The site on NifZ, a nitrogen fixation protein from Rhodanobacteraceae, poses a mixed chemical problem. Hydrophobic side chains on its strands lie among aspartates and polar loops, so a binder has to cover the greasy surface without stranding the charges beside it.

Target sequence: MSGSPIKARLIAEIPVERVDFASGEGAAWPVIGDIVELDQGFTGPNGQPMGMVVCFNDDRSVRWAADVLDSEIELLS

Starting nanobody (VHH): QVQLQESGGGLVQAGGSLRLSCAASGSISSIRLMGWYRQAPGKQREFVAISMGFTTSEAGSVKGRFTISRDNAKNTVYLQMNSLEPEDTAVYYCNVQHGRNEYWGQGTQVTVSA

In silico complex, binder last:
């Protein structure tokens, strides 16, 4: 079993080119304050630490997914 | 664009198992979000499962019974359905999510008899 998901809060806007998917218009787009789960970490093209995060709808389908910098999220404990 | 080809549906008795497959092809070179939805007669289409980078997400109603997996080399996602119940009867649709778009397969019928 995987451990508990790592949760974070989005604290900065994400450039459109780093949003991999957002369902529909408006309300699905990433919003500062959204609670996300970290899927994986990786090293970005300029050597910076980054991670893929996913924001889920209540039914556990994906609302949006994006690659973020560490500075764009605040980890939740 | 993305073309999706589903297979593996059919008739099965309650308690049985089926495995669905969906192969993706087309102009999108990197597909990260592949999954399954279903629609029973007279009901709205509902989320079943999705495969993401290293993890998956499943609807609560199927968690523990259905397992999603993928073969990235083949751009193929699988749905292993165990402990099937009559309430799982539906048309199952493959789904790819990319950008502002969702791509859908034609659907494959799964029928679970009592």
């Amino acid at each position: 079993m995987s451990g508990s998901p790592i949760k974070a809060r989005l604290i900065a806007e994400i450039p459109v080119e780093r949003v991999d998917f957002a369902s529909g218009e408006g309300a699905a787009w990433p919003v500062i304050g959204d609670i996300v789960e970290l899927d994986q970490g990786f090293t970005g093209p300029n050597g910076q630490p980054m991670g893929m995060v996913v924001c889920f709808n209540d039914d556990r389908s994906v609302r949006w997914a994006a690659d973020v910098l560490d500075s764009e999220i605040e980890l939740l404990s | 664009q993305v073309q999706l080809q589903e297979s593996g549906g059919g008739l099965v008795q309650a308690g049985g198992s089926l495995r669905l497959s969906c192969a993706a092809s087309g102009s999108i070179s990197s597909i990260r979000l592949m999954g399954w939805y279903r629609q029973a007669p007279g009901k709205q289409r509902e989320f079943v499962a999705i495969s993401m980078g290293f993890t998956t997400s499943e609807a609560g109603s199927v968690k523990g019974r259905f397992t999603i997996s993928r073969d990235n080399a083949k751009n193929t996602v699988y749905l292993q359905m165990n402990s099937l119940e009559p309430e799982d009867t539906a048309v199952y649709y493959c789904n790819v999510q990319h950008g502002r778009n969702e791509y859908w397969g034609q659907g494959t019928q799964v029928t679970v008899s009592a």

All structures and binding changes described here are computational predictions, not experimental observations. Residues are numbered sequentially along each chain, not by an antibody scheme. Each trial is compared with the parent, meaning the best design so far.

## Trial 1: M52E

M52E in CDR2 is predicted to weaken binding severely. The binder's Met52 rests against target Val54 and Phe56, whereas the glutamate variant has no reliable bound structure. Burying a carboxylate against those nonpolar groups is probably too costly, and methionine stays.

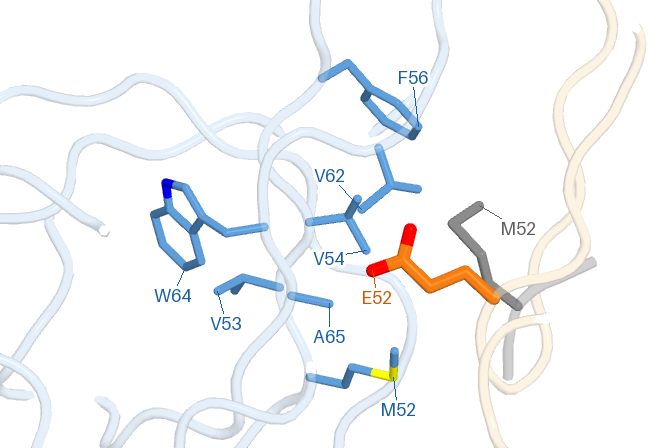
M52E laid onto the parent's pose near target Val54, Phe56 and Val62, with the old side chain gray, the new one orange and target residues blue. In every panel, a dashed line is a polar contact in that particular model; the text counts only contacts that most of the models share.

## Trial 2: L33N

With L33N in CDR1, the modelled interaction gets much weaker. Leu33 sits against target Phe21, and the variant cannot be placed with confidence. Asparagine is similar in size but polar, which suggests that this aromatic ring needs a hydrophobic partner.

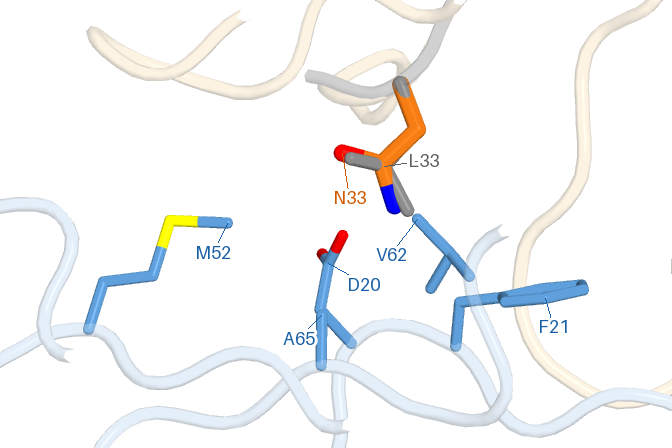
L33N overlaid on the parent's pose, with target Asp20, Phe21 and Met52.

## Trial 3: R32S

R32S, also in CDR1, is expected to reduce affinity sharply. Arg32 forms salt bridges with target Asp20 and Asp67 and leans on target Met52. Serine has neither the charge nor the reach for this, but with no trustworthy model of the variant, it is unclear whether those losses alone explain the drop.

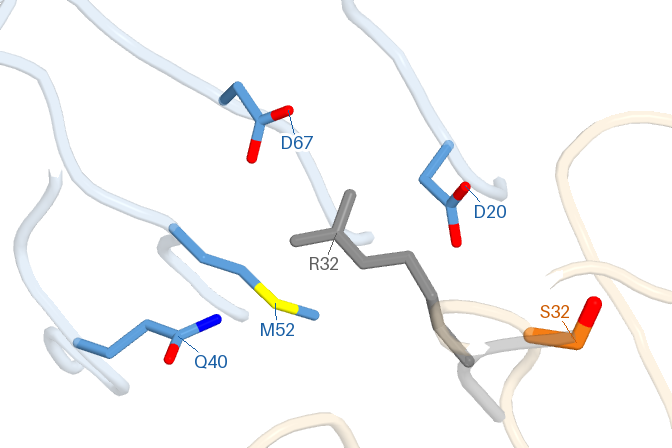
R32S overlaid on the parent's pose, among target Asp20, Gln40, Met52 and Asp67.

## Trial 4: G53P

G53P in CDR2 is predicted to strengthen binding. Gly53 only grazes target Asp39, while the proline ring settles against target Met52. The added nonpolar contact may help, as may a stiffer loop. This variant becomes the parent.

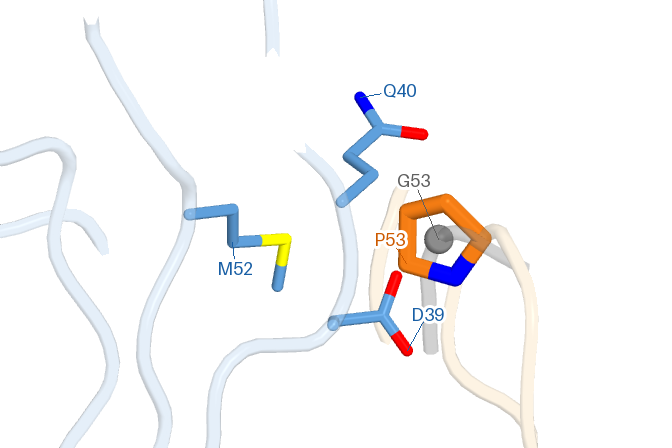
G53P beside target Asp39, Gln40 and Met52.

## Trial 5: R100K

The CDR3 mutation R100K is predicted to diminish binding. In this parent Arg100 just brushes target Val16, and lysine makes similarly faint contact with target Val19 and Asp20. Elsewhere, the binder's framework Phe47 loses contact with target Asp59. The local contacts do not explain the result, but Arg100 is kept.

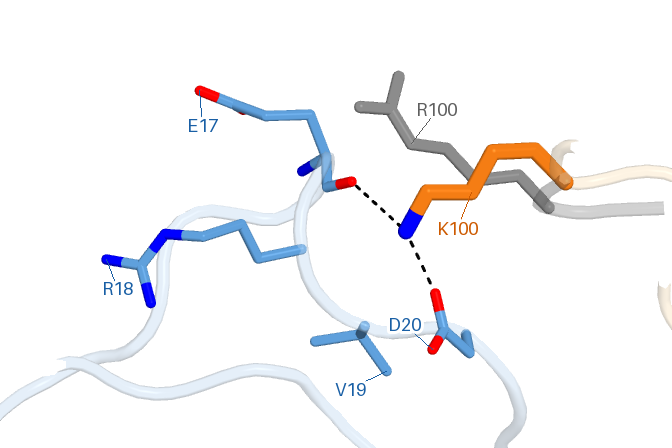
R100K with the parent laid onto the new pose, near target Glu17, Arg18, Val19 and Asp20.

## Trial 6: F54L and S57N

Together, F54L and S57N in CDR2 leave predicted binding about the same. Leu54 keeps the backbone hydrogen bond to target Asp39 and the contact with Gln40, and adds packing against Asp39. Asn57 retains serine's contacts with target Phe56 and the Arg60 backbone, adding packing and another hydrogen bond to Arg60. Binder Pro53 also gains contacts. These extras bring no evident benefit, and neither mutation is adopted.

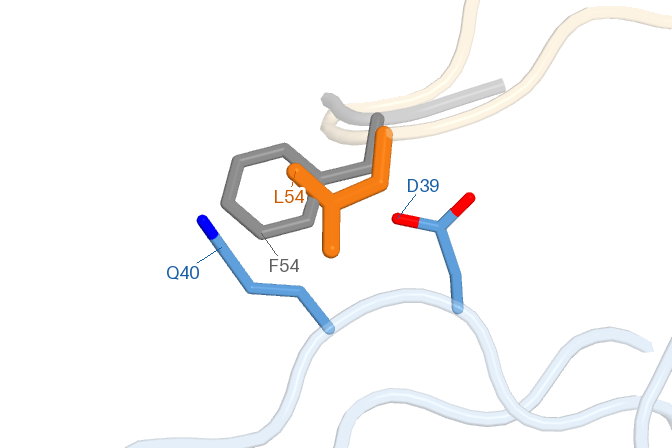
F54L next to target Asp39 and Gln40.

## Trial 7: A59R

A59R in CDR2 is expected to leave affinity essentially unchanged. Alanine and arginine both make only marginal contact with target Asp59. No salt bridge forms despite the opposite charges, and the parent stands.

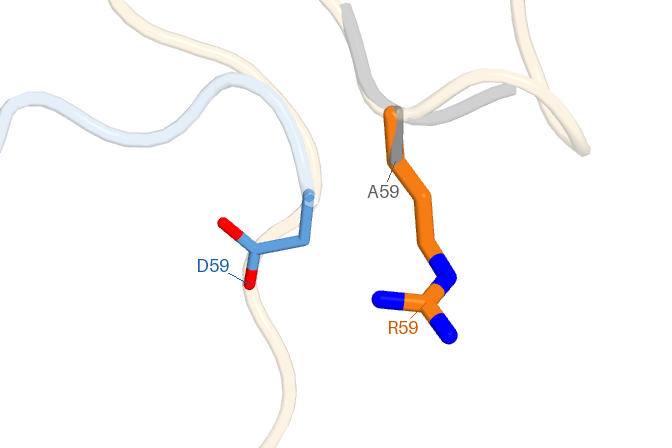
A59R and target Asp59.

## Trial 8: R32A and F54L

Combining R32A with F54L makes little difference to the modelled interaction. Ala32 gives up arginine's contacts with target Asp67 and Met52. Leu54 keeps its backbone bond to target Asp39 and lies against that residue instead of Gln40.

The nanobody also shifts: its Ile31 meets target Gln40 and Phe42, its Leu33 reaches target Asp20, and its Phe47 leaves the target's Asp59 to Ser61 loop. The new contacts may offset the losses, so Arg32 is not indispensable in every setting, despite the serine result. The pair is not carried forward.

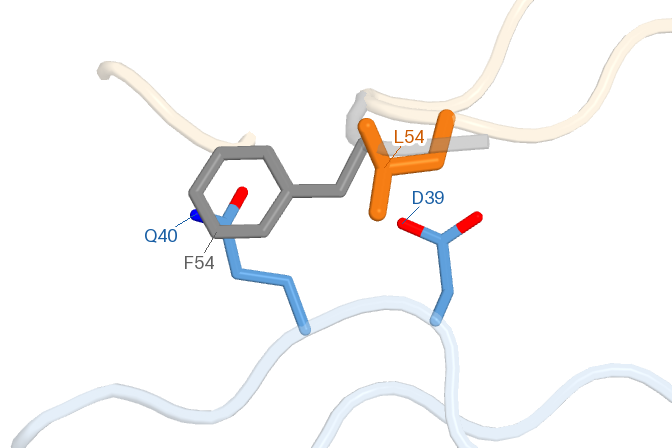
F54L in this double mutant, with target Asp39 and Gln40.

## Trial 9: Q97Y and G99N

The modelled interaction gets weaker when CDR3 carries Q97Y and G99N. Tyr97 preserves the contact with target Phe21, touches Val62 and hydrogen bonds to its backbone. Position 99 skims target Asp20 before and after. The pose moves, however, pulling binder Phe47 off target Asp59 and Ser61, and binder Ile50 off target Val62. New contacts elsewhere apparently fail to compensate. This trial cannot apportion the blame, and both mutations are dropped.

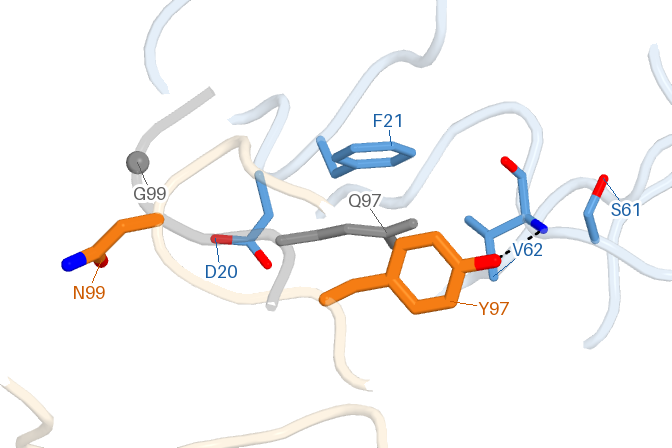
Q97Y and G99N with target Asp20, Phe21, Ser61 and Val62.

## Trial 10: H98K and E102Q

H98K with E102Q, both in CDR3, is predicted to boost binding. His98 has no consistent partner, whereas Lys98 lies against target Asp20 and forms a salt bridge with it. Gln102 keeps glutamate's contact with target Phe21 while removing a negative charge near an acidic surface. Either change could contribute, and both enter the parent.

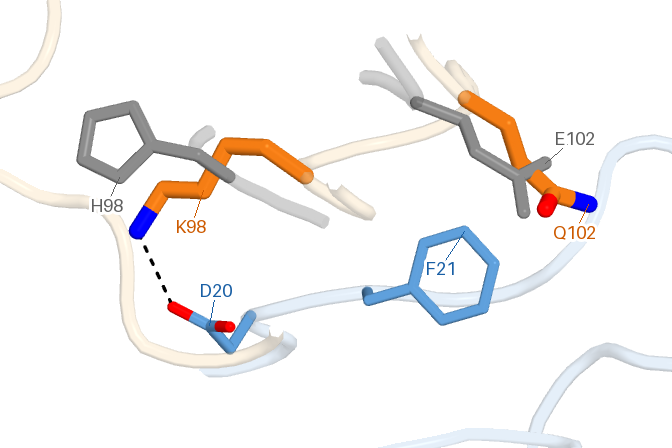
H98K and E102Q beside target Asp20 and Phe21.

## Trial 11: P53F and F54H

P53F plus F54H in CDR2 is expected to reduce affinity greatly. Phe53 trades proline's contact with target Met52 for one with Gln40 and a backbone bond to Asp39. His54 hydrogen bonds to target Asp39 but leaves Gln40. The binder shifts, breaking its Arg32 salt bridge to target Asp20 and its Phe47 contacts with target Asp59 and Arg60. The reshaped loop may disturb the wider fit, and the pair is rejected.

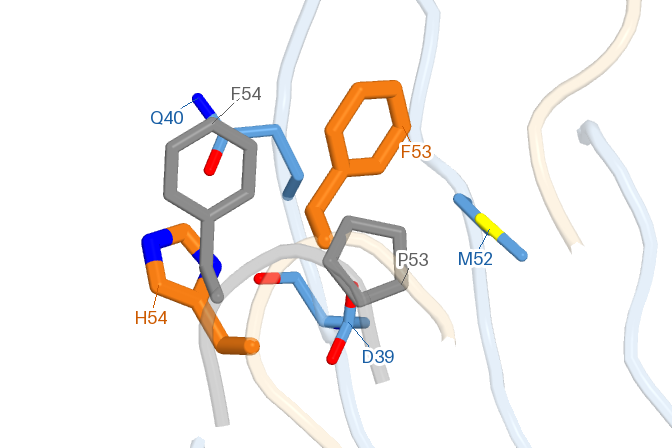
P53F and F54H near target Asp39, Gln40 and Met52.

## Trial 12: S57G

S57G in CDR2 is predicted to weaken binding drastically. Ser57 touches target Phe56 and hydrogen bonds to the backbone of target Arg60, while the glycine variant yields no dependable complex. Losing the side chain and loosening the backbone could both matter, so serine remains.

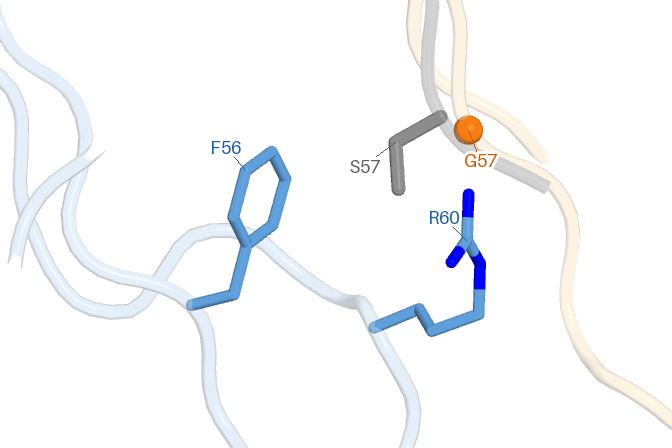
S57G at target Phe56 and Arg60.

## Trial 13: Q102W

After Q102W in CDR3, the modelled interaction gets far weaker. Gln102 rests on target Phe21, as glutamate does, but the tryptophan variant has no convincing placement. The indole may simply be too bulky here, and glutamine is retained.

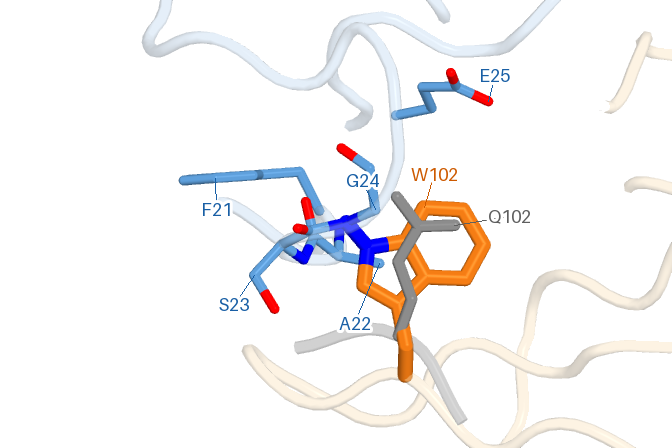
Q102W alongside target Phe21, Ala22 and Ser23.

## Trial 14: G99N

On its own, G99N is predicted to diminish binding. In the current parent, Gly99 in CDR3 makes backbone-to-backbone hydrogen bonds with target Asp20 and Ala22. Asn99 loses both, and neighboring Lys98 loses its salt bridge. A side chain probably hinders this close backbone approach, so glycine stays.

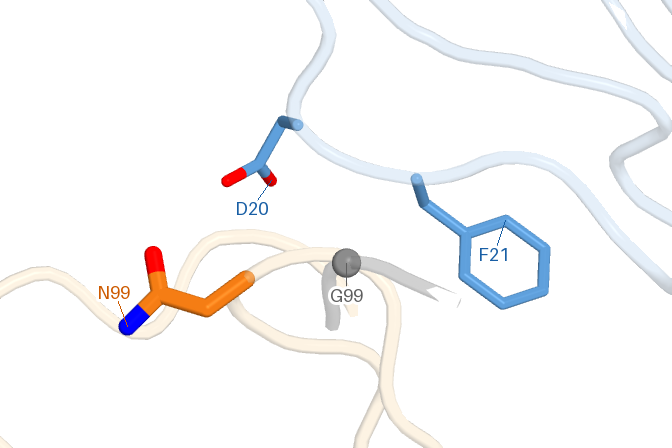
G99N near target Asp20 and Phe21.

## Trial 15: G99R

G99R is expected to reduce affinity. Arg99 holds the backbone bond to target Asp20 but loses the one to Ala22. Even a charge complementary to this region does not pay off, which again points to glycine's size or conformational freedom. The parent is unchanged.

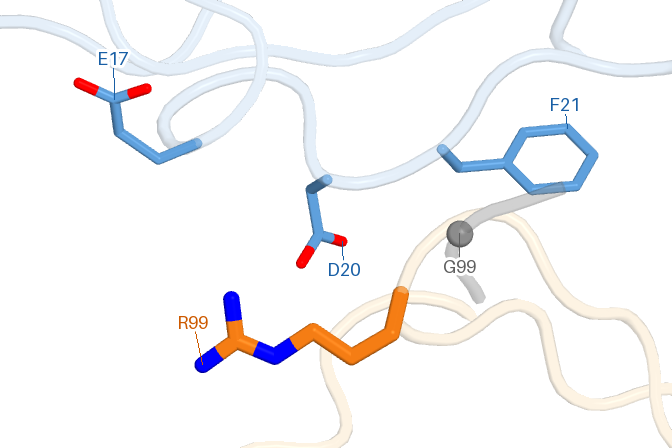
G99R with target Glu17, Asp20 and Phe21.

## Trial 16: F54V

F54V in CDR2 is expected to enhance affinity, and it is kept. Val54 preserves the backbone bond to target Asp39 and the contact with Gln40, and also nestles against Asp39. Leucine makes the same contacts in trial 6 with no overall gain, though alongside another mutation. Valine's compact, beta-branched shape may therefore matter more than the added contact.

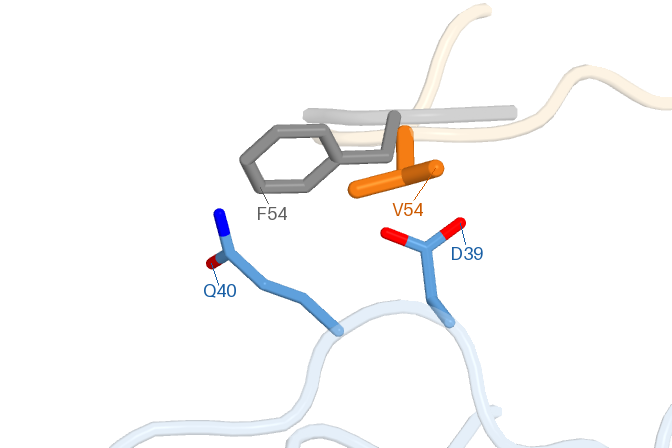
F54V beside target Asp39 and Gln40.

## The resulting design

The best design carries G53P, F54V, H98K and E102Q. It is predicted to bind far more strongly than the starting nanobody, and its interface is modelled with confidence.

Final sequence: QVQLQESGGGLVQAGGSLRLSCAASGSISSIRLMGWYRQAPGKQREFVAISMPVTTSEAGSVKGRFTISRDNAKNTVYLQMNSLEPEDTAVYYCNVQKGRNQYWGQGTQVTVSA

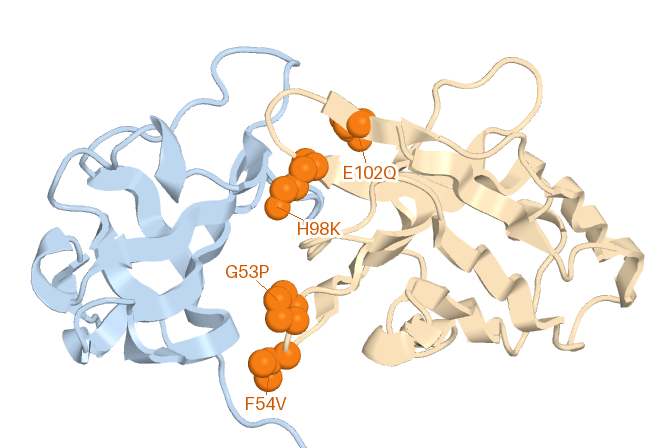
The whole final complex, with NifZ pale blue, the nanobody pale orange and side chains that differ from the start as orange spheres.

## What NifZ wants from a binder

The predictions favor a hydrophobic center, with binder Leu33 on target Phe21 and binder Met52 on target Val54 and Phe56. Binder Ile50 and Phe47 extend the interface along the target's Asp59 to Val62 loop, though neither is mutated here. Positive residues suit the target's Asp20 and Asp67 where they can form salt bridges, as binder Arg32 and Lys98 do.

In CDR2, the models prefer proline at 53, compact valine at 54 and a small hydrogen-bonding side chain at 57. In CDR3, they favor Lys98 together with Gln102, arginine over lysine at 100, and glycine at 99 for backbone pairing. They argue against polar replacements at binder positions 33 and 52, serine at 32, Phe53 paired with His54, glycine at 57, side chains at 99 and a bulky ring at 102.